The binder, an antibody Fv, covered a helical surface of a DUF342 domain-containing protein from Actinomycetes. This surface was highly charged, with a run of glutamates along one helical stretch, exposed arginines nearby, and alanines and aliphatic side chains in between. Every structure and outcome described here came from computation, and none from experiment.

Target sequence: MDDAEIREQLKELEAELARLRASAADIRREIGERWDAPTDAAEIAMVITNAEQQESLIETLEARRERLLQKLGSS

Starting design: VH: QVQLVQSGAEVKKPGASVKVSCKASGYIFTLNNIHWVRQAPGQGLEWMGEIRLLIDTTNYNEKFKSRVTMTRDTSTSTVYMELSSLRSEDTAVYYCARDDGLPAFVLWGQGTTVTVSS VL: DIQMTQSPSSLSASVGDRVTITCRASQGIFSELAWYQQKPGKAPKLLIYSASNLETGVPSRFSGSGSGTDFTFTISSLQPEDIATYYCQQGFLSPYTFGQGTKLEIK

Predicted structure:
């Protein structure tokens, strides 16, 4: 894979990360600042589960980005 | 109210360890990543690492990786940062900080002064 | 590691002046840049995230612009309470890094 292909993959990867991070920030904003509202407990648990899956994917994509940057000679 | 409250100032000798606590309140503790940032006297800001509470993973700045450990106690909504093998260069104010999904630090603790002196 | 270089290191200006601080990244960081204000003895306060987005509750005289490697922070009309040290920070690649800071004083 040459540098031009690596740079294109990095651009696509950053766009995907940006979308995921924006979604993650929206979730945090929507839940607000309190976790103990009784009526919302089950709904909050589902949101937390979905947030876990998002965060895991974000971490995976960040690792891929780091590997691609290393291929460009970053050290 | 939403806040991060840190443990008090520490004075340590070289070679010792320090463990700073950061208690979160007013929000769902596991939703946000907690970062540690330090500032030596008269100096700029240095990122030490983060703990991702949702997935229980850590990511350390390579500079500190051999000496730093970040842990959490979910039952007390508290994050800990332990720095071992202290040197005089580790004299600094240590901050915990929360991001909201972007690596920009929206909420900061008040800071903990750690002084390392012979 | 991505090095962040701020200019100037210190700045003196009068109330009402337009103040501009620049930040340069050693490699492209897209728009993953934040600006902080720090007053003596206090934690930093986030002013701007994603290069140009104003954090909730921050006065509109603060603004940011730029992408890639070159970023600008502006105070449109300096106020006395804006005396502080200002930092840029990249959030693109771990370890997240800060500029060396710009100390702003009032003449």
């Amino acid at each position: 894979m040459d540098d031009a292909e690596i740079r294109e993959q990095l651009k696509e990867l950053e766009a995907e990360l940006a979308r995921l991070r924006a979604s993650a920030a929206d979730i945090r904003r929507e839940i607000g600042e309190r976790w103990d509202a009784p009526t919302d407990a089950a709904e909050i648990a589902m949101v937390i589960t979905n947030a876990e899956q998002q965060e895991s994917l974000i971490e995976t994509l960040e690792a891929r980005r780091e590997r691609l940057l290393q291929k460009l000679g970053s050290s | 109210q939403v806040q991060l409250v840190q443990s008090g100032a520490e004075v340590k000798k070289p070679g010792a360890s320090v463990k700073v606590s950061c208690k979160a309140s007013g929000y769902i503790f596991t939703l946000n990543n907690i970062h540690w940032v330090r500032q030596a006297p008269g100096q700029g800001l240095e990122w030490m690492g983060e703990i991702r509470l949702l997935i229980d993973t850590t990511n350390y700045n390579e500079k500190f990786k051999s000496r730093v450990t970040m842990t959490r106690d979910t039952s007390t909504s508290t994050v800990y940062m332990e720095l071992s093998s202290l040197r005089s260069e580790d004299t600094a104010v240590y901050y915990c900080a929360r991001d909201d999904g972007l690596p920009a630090f929206v909420l900061w603790g008040q800071g903990t002064t750690v002084t390392v002196s012979s | 590691d991505i090095q962040m270089t701020q200019s100037p290191s210190s700045l003196s200006a009068s109330v009402g002046d337009r103040v501009t601080i620049t930040c340069r990244a050693s490699q492209g960081i897209f728009s993953e840049l934040a600006w902080y204000q720090q007053k003596p003895g206090k934690a930093p306060k986030l002013l701007i995230y994603s290069a140009s987005n104003l954090e909730t509750g921050v006065p509109s005289r603060f603004s940011g612009s730029g992408s890639g490697t070159d970023f600008t922070f502006t105070i449109s009309s300096l106020q006395p309470e804006d005396i502080a040290t200002y930092y840029c920070q990249q959030g693109f690649l771990s370890p997240y890094t800060f500029g060396q800071g710009t100390k702003l004083e009032i003449k």

Binder residues are prefixed HC (heavy chain) or LC (light chain) and numbered sequentially along each chain, rather than by an antibody scheme. Each variant was compared with its parent, the best design up to that point.

## HC L31R

HC L31, in CDR-H1, rested against target I31 and made a backbone hydrogen bond to target R28. With arginine in its place, the variant was far less likely to bind, by the model. It could not be placed reliably on the target, suggesting that a long, charged side chain suited this hydrophobic contact poorly, particularly beside another arginine.

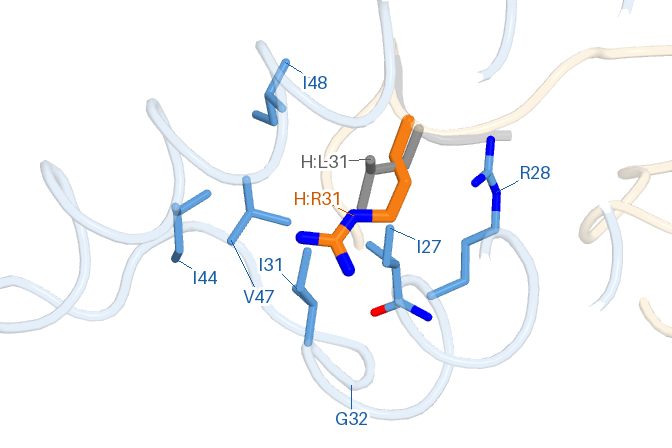
HC L31R laid onto the parent's pose near target R28, I31 and I48, with the old side chain gray, the new one orange and target residues blue. These views use one predicted model apiece and draw its polar contacts as dashes; the text goes by what most predictions agree on, which may be fewer bonds.

## LC L93I

LC L93 of CDR-L3, which lay against target L69, was changed to its isomer isoleucine. Predicted binding was essentially unchanged. Isoleucine met the same target leucine, so the contact appeared indifferent to side-chain branching. The mutation was not kept.

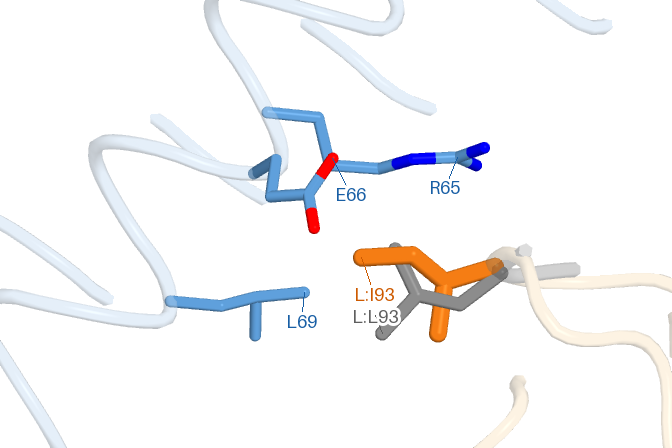
LC L93I with target R65, E66 and L69.

## HC I55N

Asparagine replaced HC I55, a CDR-H2 residue nestled among target E52, E55, S56 and E59. The variant was a far poorer predicted binder, and no dependable binding geometry emerged. Although these neighbours were polar, isoleucine probably covered their methylene groups in a way that an amide could not.

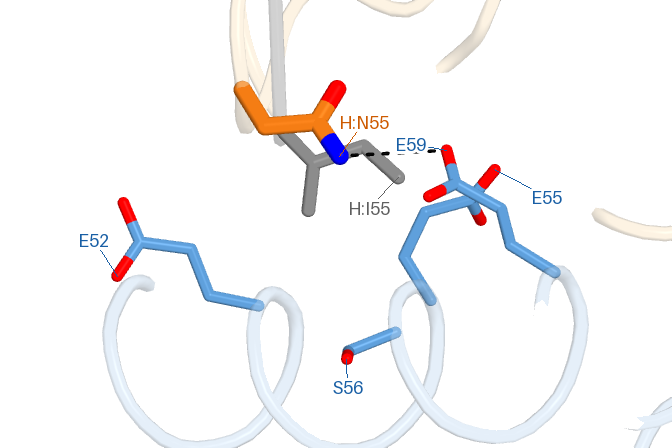
HC I55N among target E52, E55, S56 and E59.

## HC I28R

HC I28 in CDR-H1 contacted target W35 and was mutated to arginine. The result was inferior by the score. Arginine still touched target W35 and also reached target I48, so the contacts alone did not explain the decline.

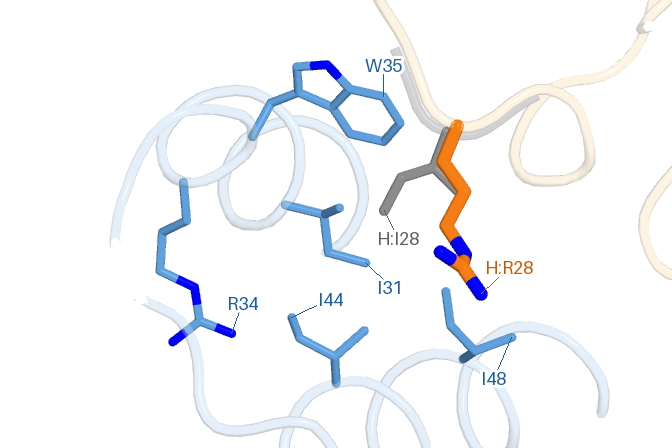
HC I28R near target R34, W35 and I48.

## HC G101Y

Tyrosine was introduced at HC G101, where CDR-H3 grazed target R21, A25 and R28. This variant was predicted to bind far more weakly. Its placement on the target was uncertain, possibly because the loop lay too close to the helix to accommodate a large ring.

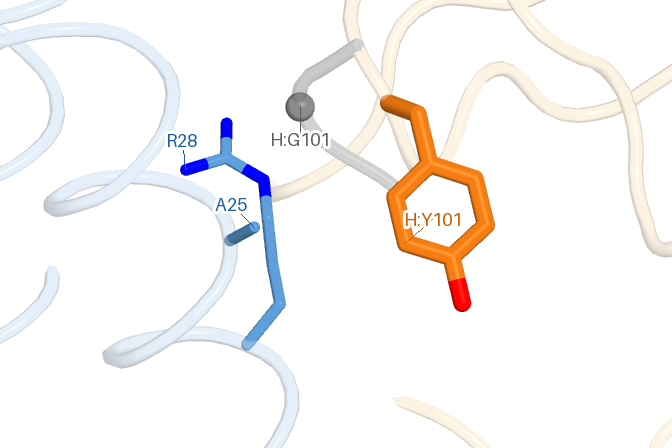
HC G101Y laid onto the parent's pose beside target A25 and R28.

## HC N32Y

HC N32 of CDR-H1, in only marginal contact with target R28, was changed to tyrosine. The variant was superior by the score and became the parent. The ring lay against target R28, plausibly offering the arginine a broader surface than asparagine had. Elsewhere, the LC F92 backbone gained a hydrogen bond to target R21, while HC R52 lost its packing against target E55.

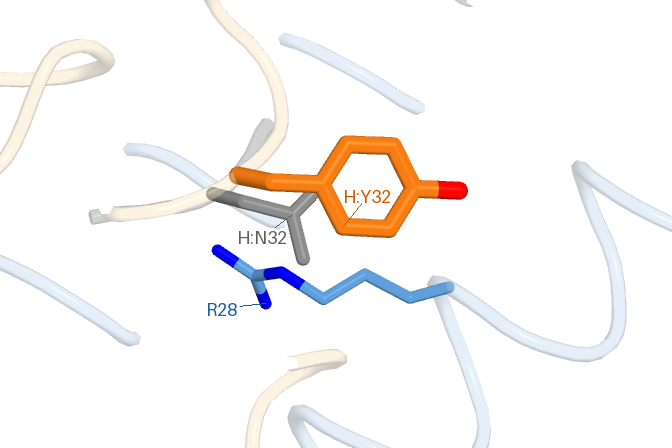
HC N32Y beside target R28.

## HC N33S

In the new parent, HC N33 of CDR-H1 only brushed target E55. Shortening it to serine gave a comparable predicted binder, which was not adopted. Serine made similarly faint contact. The salt bridge from HC D100 to target R29 disappeared, as did packing by LC Y49 against target R29 and LC F30 against target A15, suggesting that these interactions were dispensable.

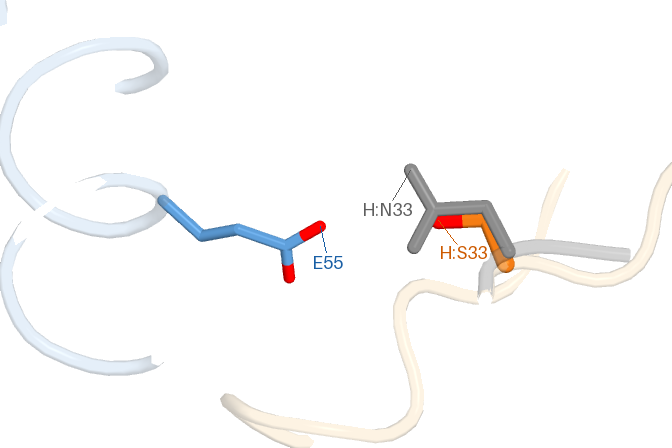
HC N33S beside target E55.

## HC R52L

Leucine replaced HC R52, which formed salt bridges from CDR-H2 to target E59 and E62. By the model, this variant was less likely to bind. Leucine touched target E59, whose hydrogen bond passed from HC T57 to HC N59. The likely cost was the loss of a positive charge facing the glutamates.

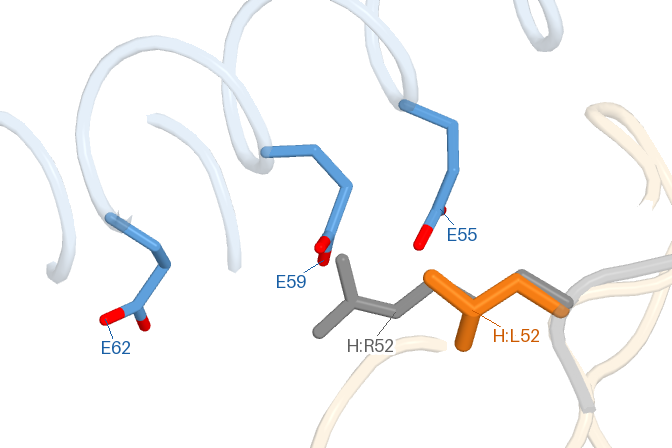
HC R52L facing target E55, E59 and E62.

## HC L54H

HC L54 in CDR-H2 sat against target A51, E52 and E55 and was exchanged for histidine. The variant was far inferior by the score. No reliable complex was predicted; a polar, planar ring was presumably a poor match for the small nonpolar patch around the target alanine.

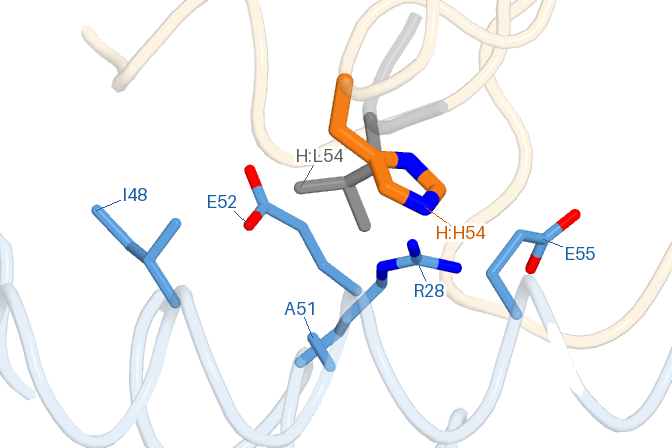
HC L54H with target A51, E52 and E55.

## HC L54F

The same leucine, seated on target A51, E52 and E55, was next changed to phenylalanine. The result was a much poorer predicted binder. The ring contacted target R28, A51 and E52 but no longer E55. Taken with histidine, this suggested that the site depended on leucine's size and shape, and that hydrophobicity alone was insufficient.

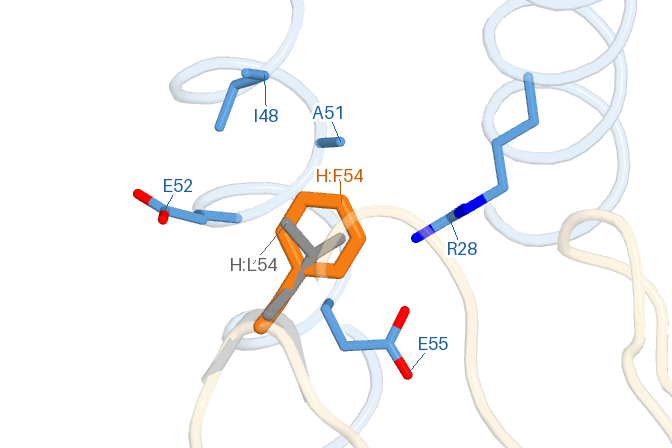
HC L54F with target R28, A51, E52 and E55.

## LC L93W

LC L93, which leaned on target R65 in this parent, was enlarged to tryptophan. The variant was about equally likely to bind, by the model, and leucine was retained. The indole reached target L17 and E62 as well as R65, but the wider contact brought no evident benefit.

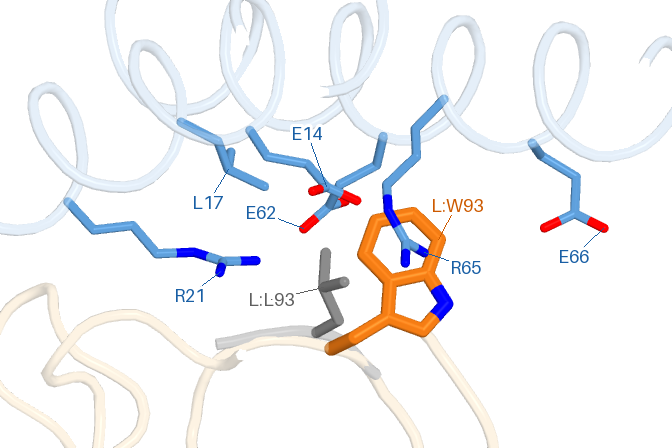
LC L93W near target L17, E62 and R65.

## LC F30W

Tryptophan replaced LC F30, a CDR-L1 residue lying across target E14, A15 and A18. This variant was predicted to bind more tightly and was carried forward. Tryptophan itself engaged only target E14, but the backbones of LC G91 and LC F92 gained hydrogen bonds to target R21 and R65, respectively, while contacts with target R29 were lost. The larger ring may have acted by reseating the light chain.

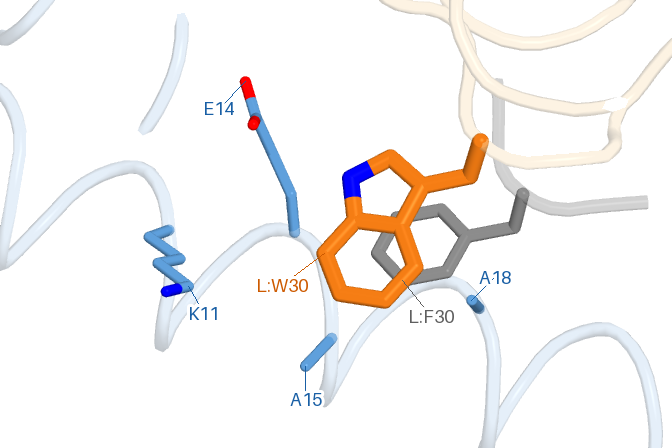
LC F30W with target K11, E14, A15 and A18.

## HC G26A

HC G26, at the start of CDR-H1, skimmed target W35 and was mutated to alanine. The variant was level with its parent by the score and was not retained. Alanine remained just as peripheral, its methyl group apparently neither helping nor obstructing.

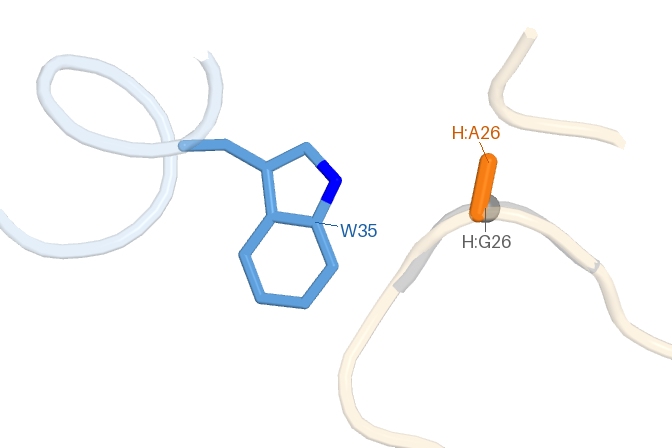
HC G26A beside target W35.

## HC G101N

Asparagine was placed at HC G101, then in light contact with target R21, A24, A25 and R28. Predicted binding stayed about the same, and glycine was kept. Asparagine met target A24 and hydrogen-bonded to target E55. Heavy-chain contacts with target G32 and E33 also appeared, but HC L102 lost its hold on target R21 and A25, perhaps cancelling the gains. The position seemed to have room for a modest side chain, though not for tyrosine.

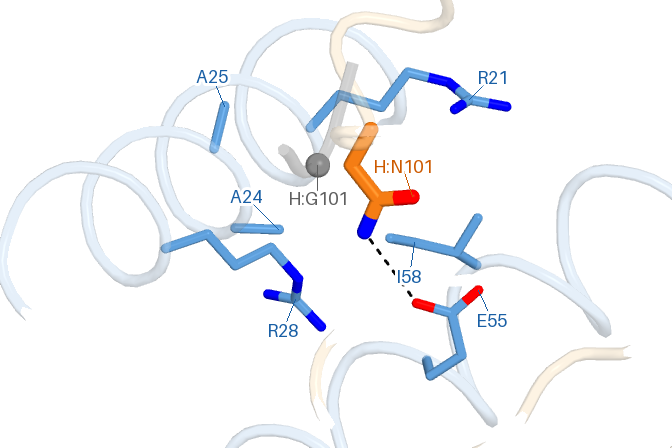
HC G101N among target R21, A24, A25 and E55.

## HC N33Q

HC N33, hydrogen-bonded to target E55 in this parent, was lengthened to glutamine. The variant was predicted to bind more weakly. Glutamine scarcely contacted target E55, and HC R52 lost its salt bridge to that residue, although the light chain gained contacts with target R29. Since serine had been tolerated, the extra length probably mattered more than the missing hydrogen bond.

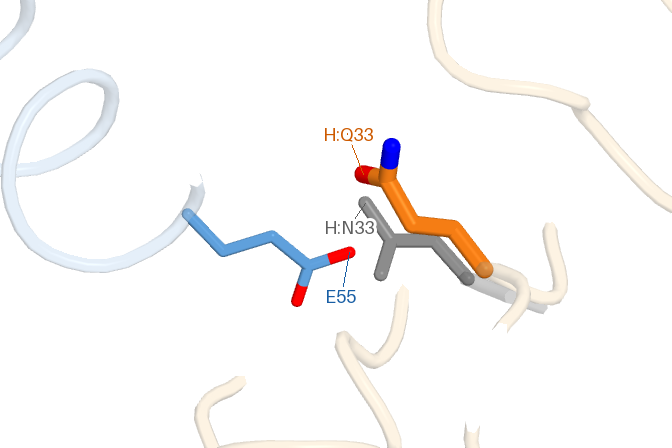
HC N33Q beside target E55.

## LC Y96W

LC Y96 of CDR-L3, just within reach of target R21 and E62, was changed to tryptophan. The variant was a better predicted binder and became the parent. Tryptophan made no persistent target contact, so direct interactions did not explain the gain. It may have adjusted the pairing of the two chains, since HC I28 gained packing and a backbone-to-backbone hydrogen bond with target G32, and HC V2 reached target E33. Some contacts with target R21 were lost.

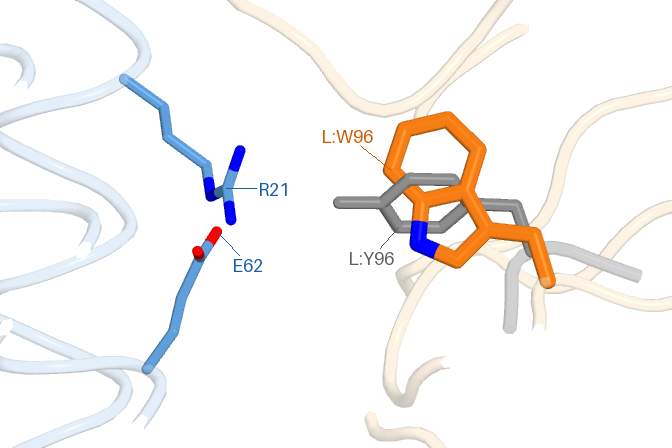
LC Y96W with target R21 and E62.

## LC F92L

Leucine replaced LC F92, which lay against target E14, R65 and L69 and made a backbone hydrogen bond to that arginine. The variant was inferior by the score. Leucine held no lasting contact, and LC W30 also lost its packing against target E14. The aromatic ring probably provided the reach needed to anchor this end of the interface.

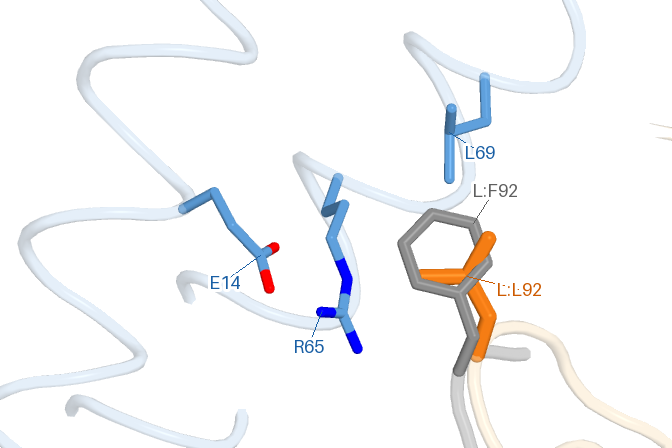
LC F92L near target E14, R65 and L69.

## HC T57R

HC T57 in CDR-H2, which both touched and hydrogen-bonded to target E59, was mutated to arginine. The variant was an equivalent predicted binder and was not adopted. Arginine formed a salt bridge with target E59, while HC R52 ceased to pack there, suggesting that one interaction had simply been traded for another.

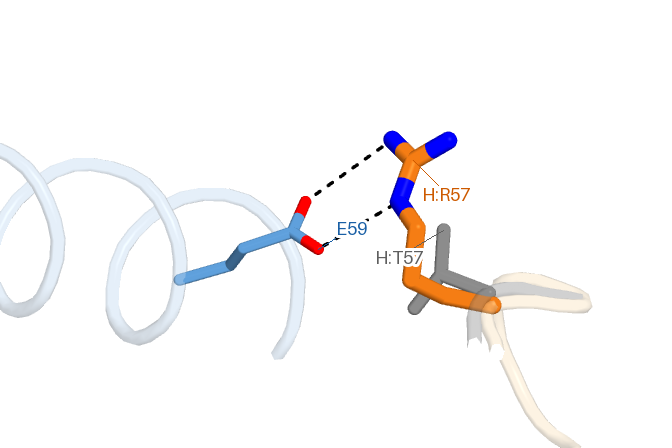
HC T57R beside target E59.

## The resulting design and the target's preferences

The best design combined HC N32Y, LC F30W and LC Y96W. It was far superior to the starting design by the score, and its interface was predicted with confidence.

Final design: VH: QVQLVQSGAEVKKPGASVKVSCKASGYIFTLYNIHWVRQAPGQGLEWMGEIRLLIDTTNYNEKFKSRVTMTRDTSTSTVYMELSSLRSEDTAVYYCARDDGLPAFVLWGQGTTVTVSS VL: DIQMTQSPSSLSASVGDRVTITCRASQGIWSELAWYQQKPGKAPKLLIYSASNLETGVPSRFSGSGSGTDFTFTISSLQPEDIATYYCQQGFLSPWTFGQGTKLEIK

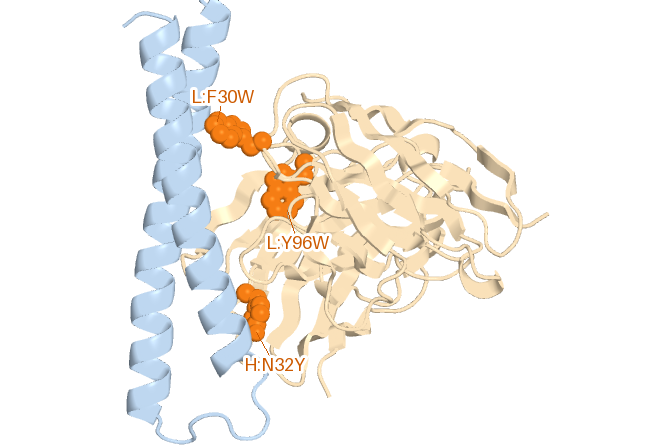
The final complex, with the target pale blue, the binder pale orange and the side chains of HC N32Y, LC F30W and LC Y96W as orange spheres.

Against the target's acidic helix, the predictions favored a positive charge at HC 52 beside branched aliphatic residues, leucine at HC 54 and isoleucine at HC 55. Around target R28, they favored leucine at HC 31 and tyrosine at HC 32. Near target E14 and R65, they preferred aromatics, tryptophan at LC 30 and phenylalanine at LC 92, with tryptophan at LC 96 apparently helping indirectly. HC 26, HC 57 and LC 93 tolerated the mutations tried, while HC 33 and HC 101 accepted compact side chains.

The predictions most strongly disfavored arginine at HC 31, asparagine at HC 55, and rings at HC 54 or HC 101. Arginine at HC 28, glutamine at HC 33, and leucine at HC 52 or LC 92 were also unfavorable. Charged as this surface was, the predicted gains all came from larger aromatic residues at sites able to accept them, with the close-fitting aliphatic residues left in place.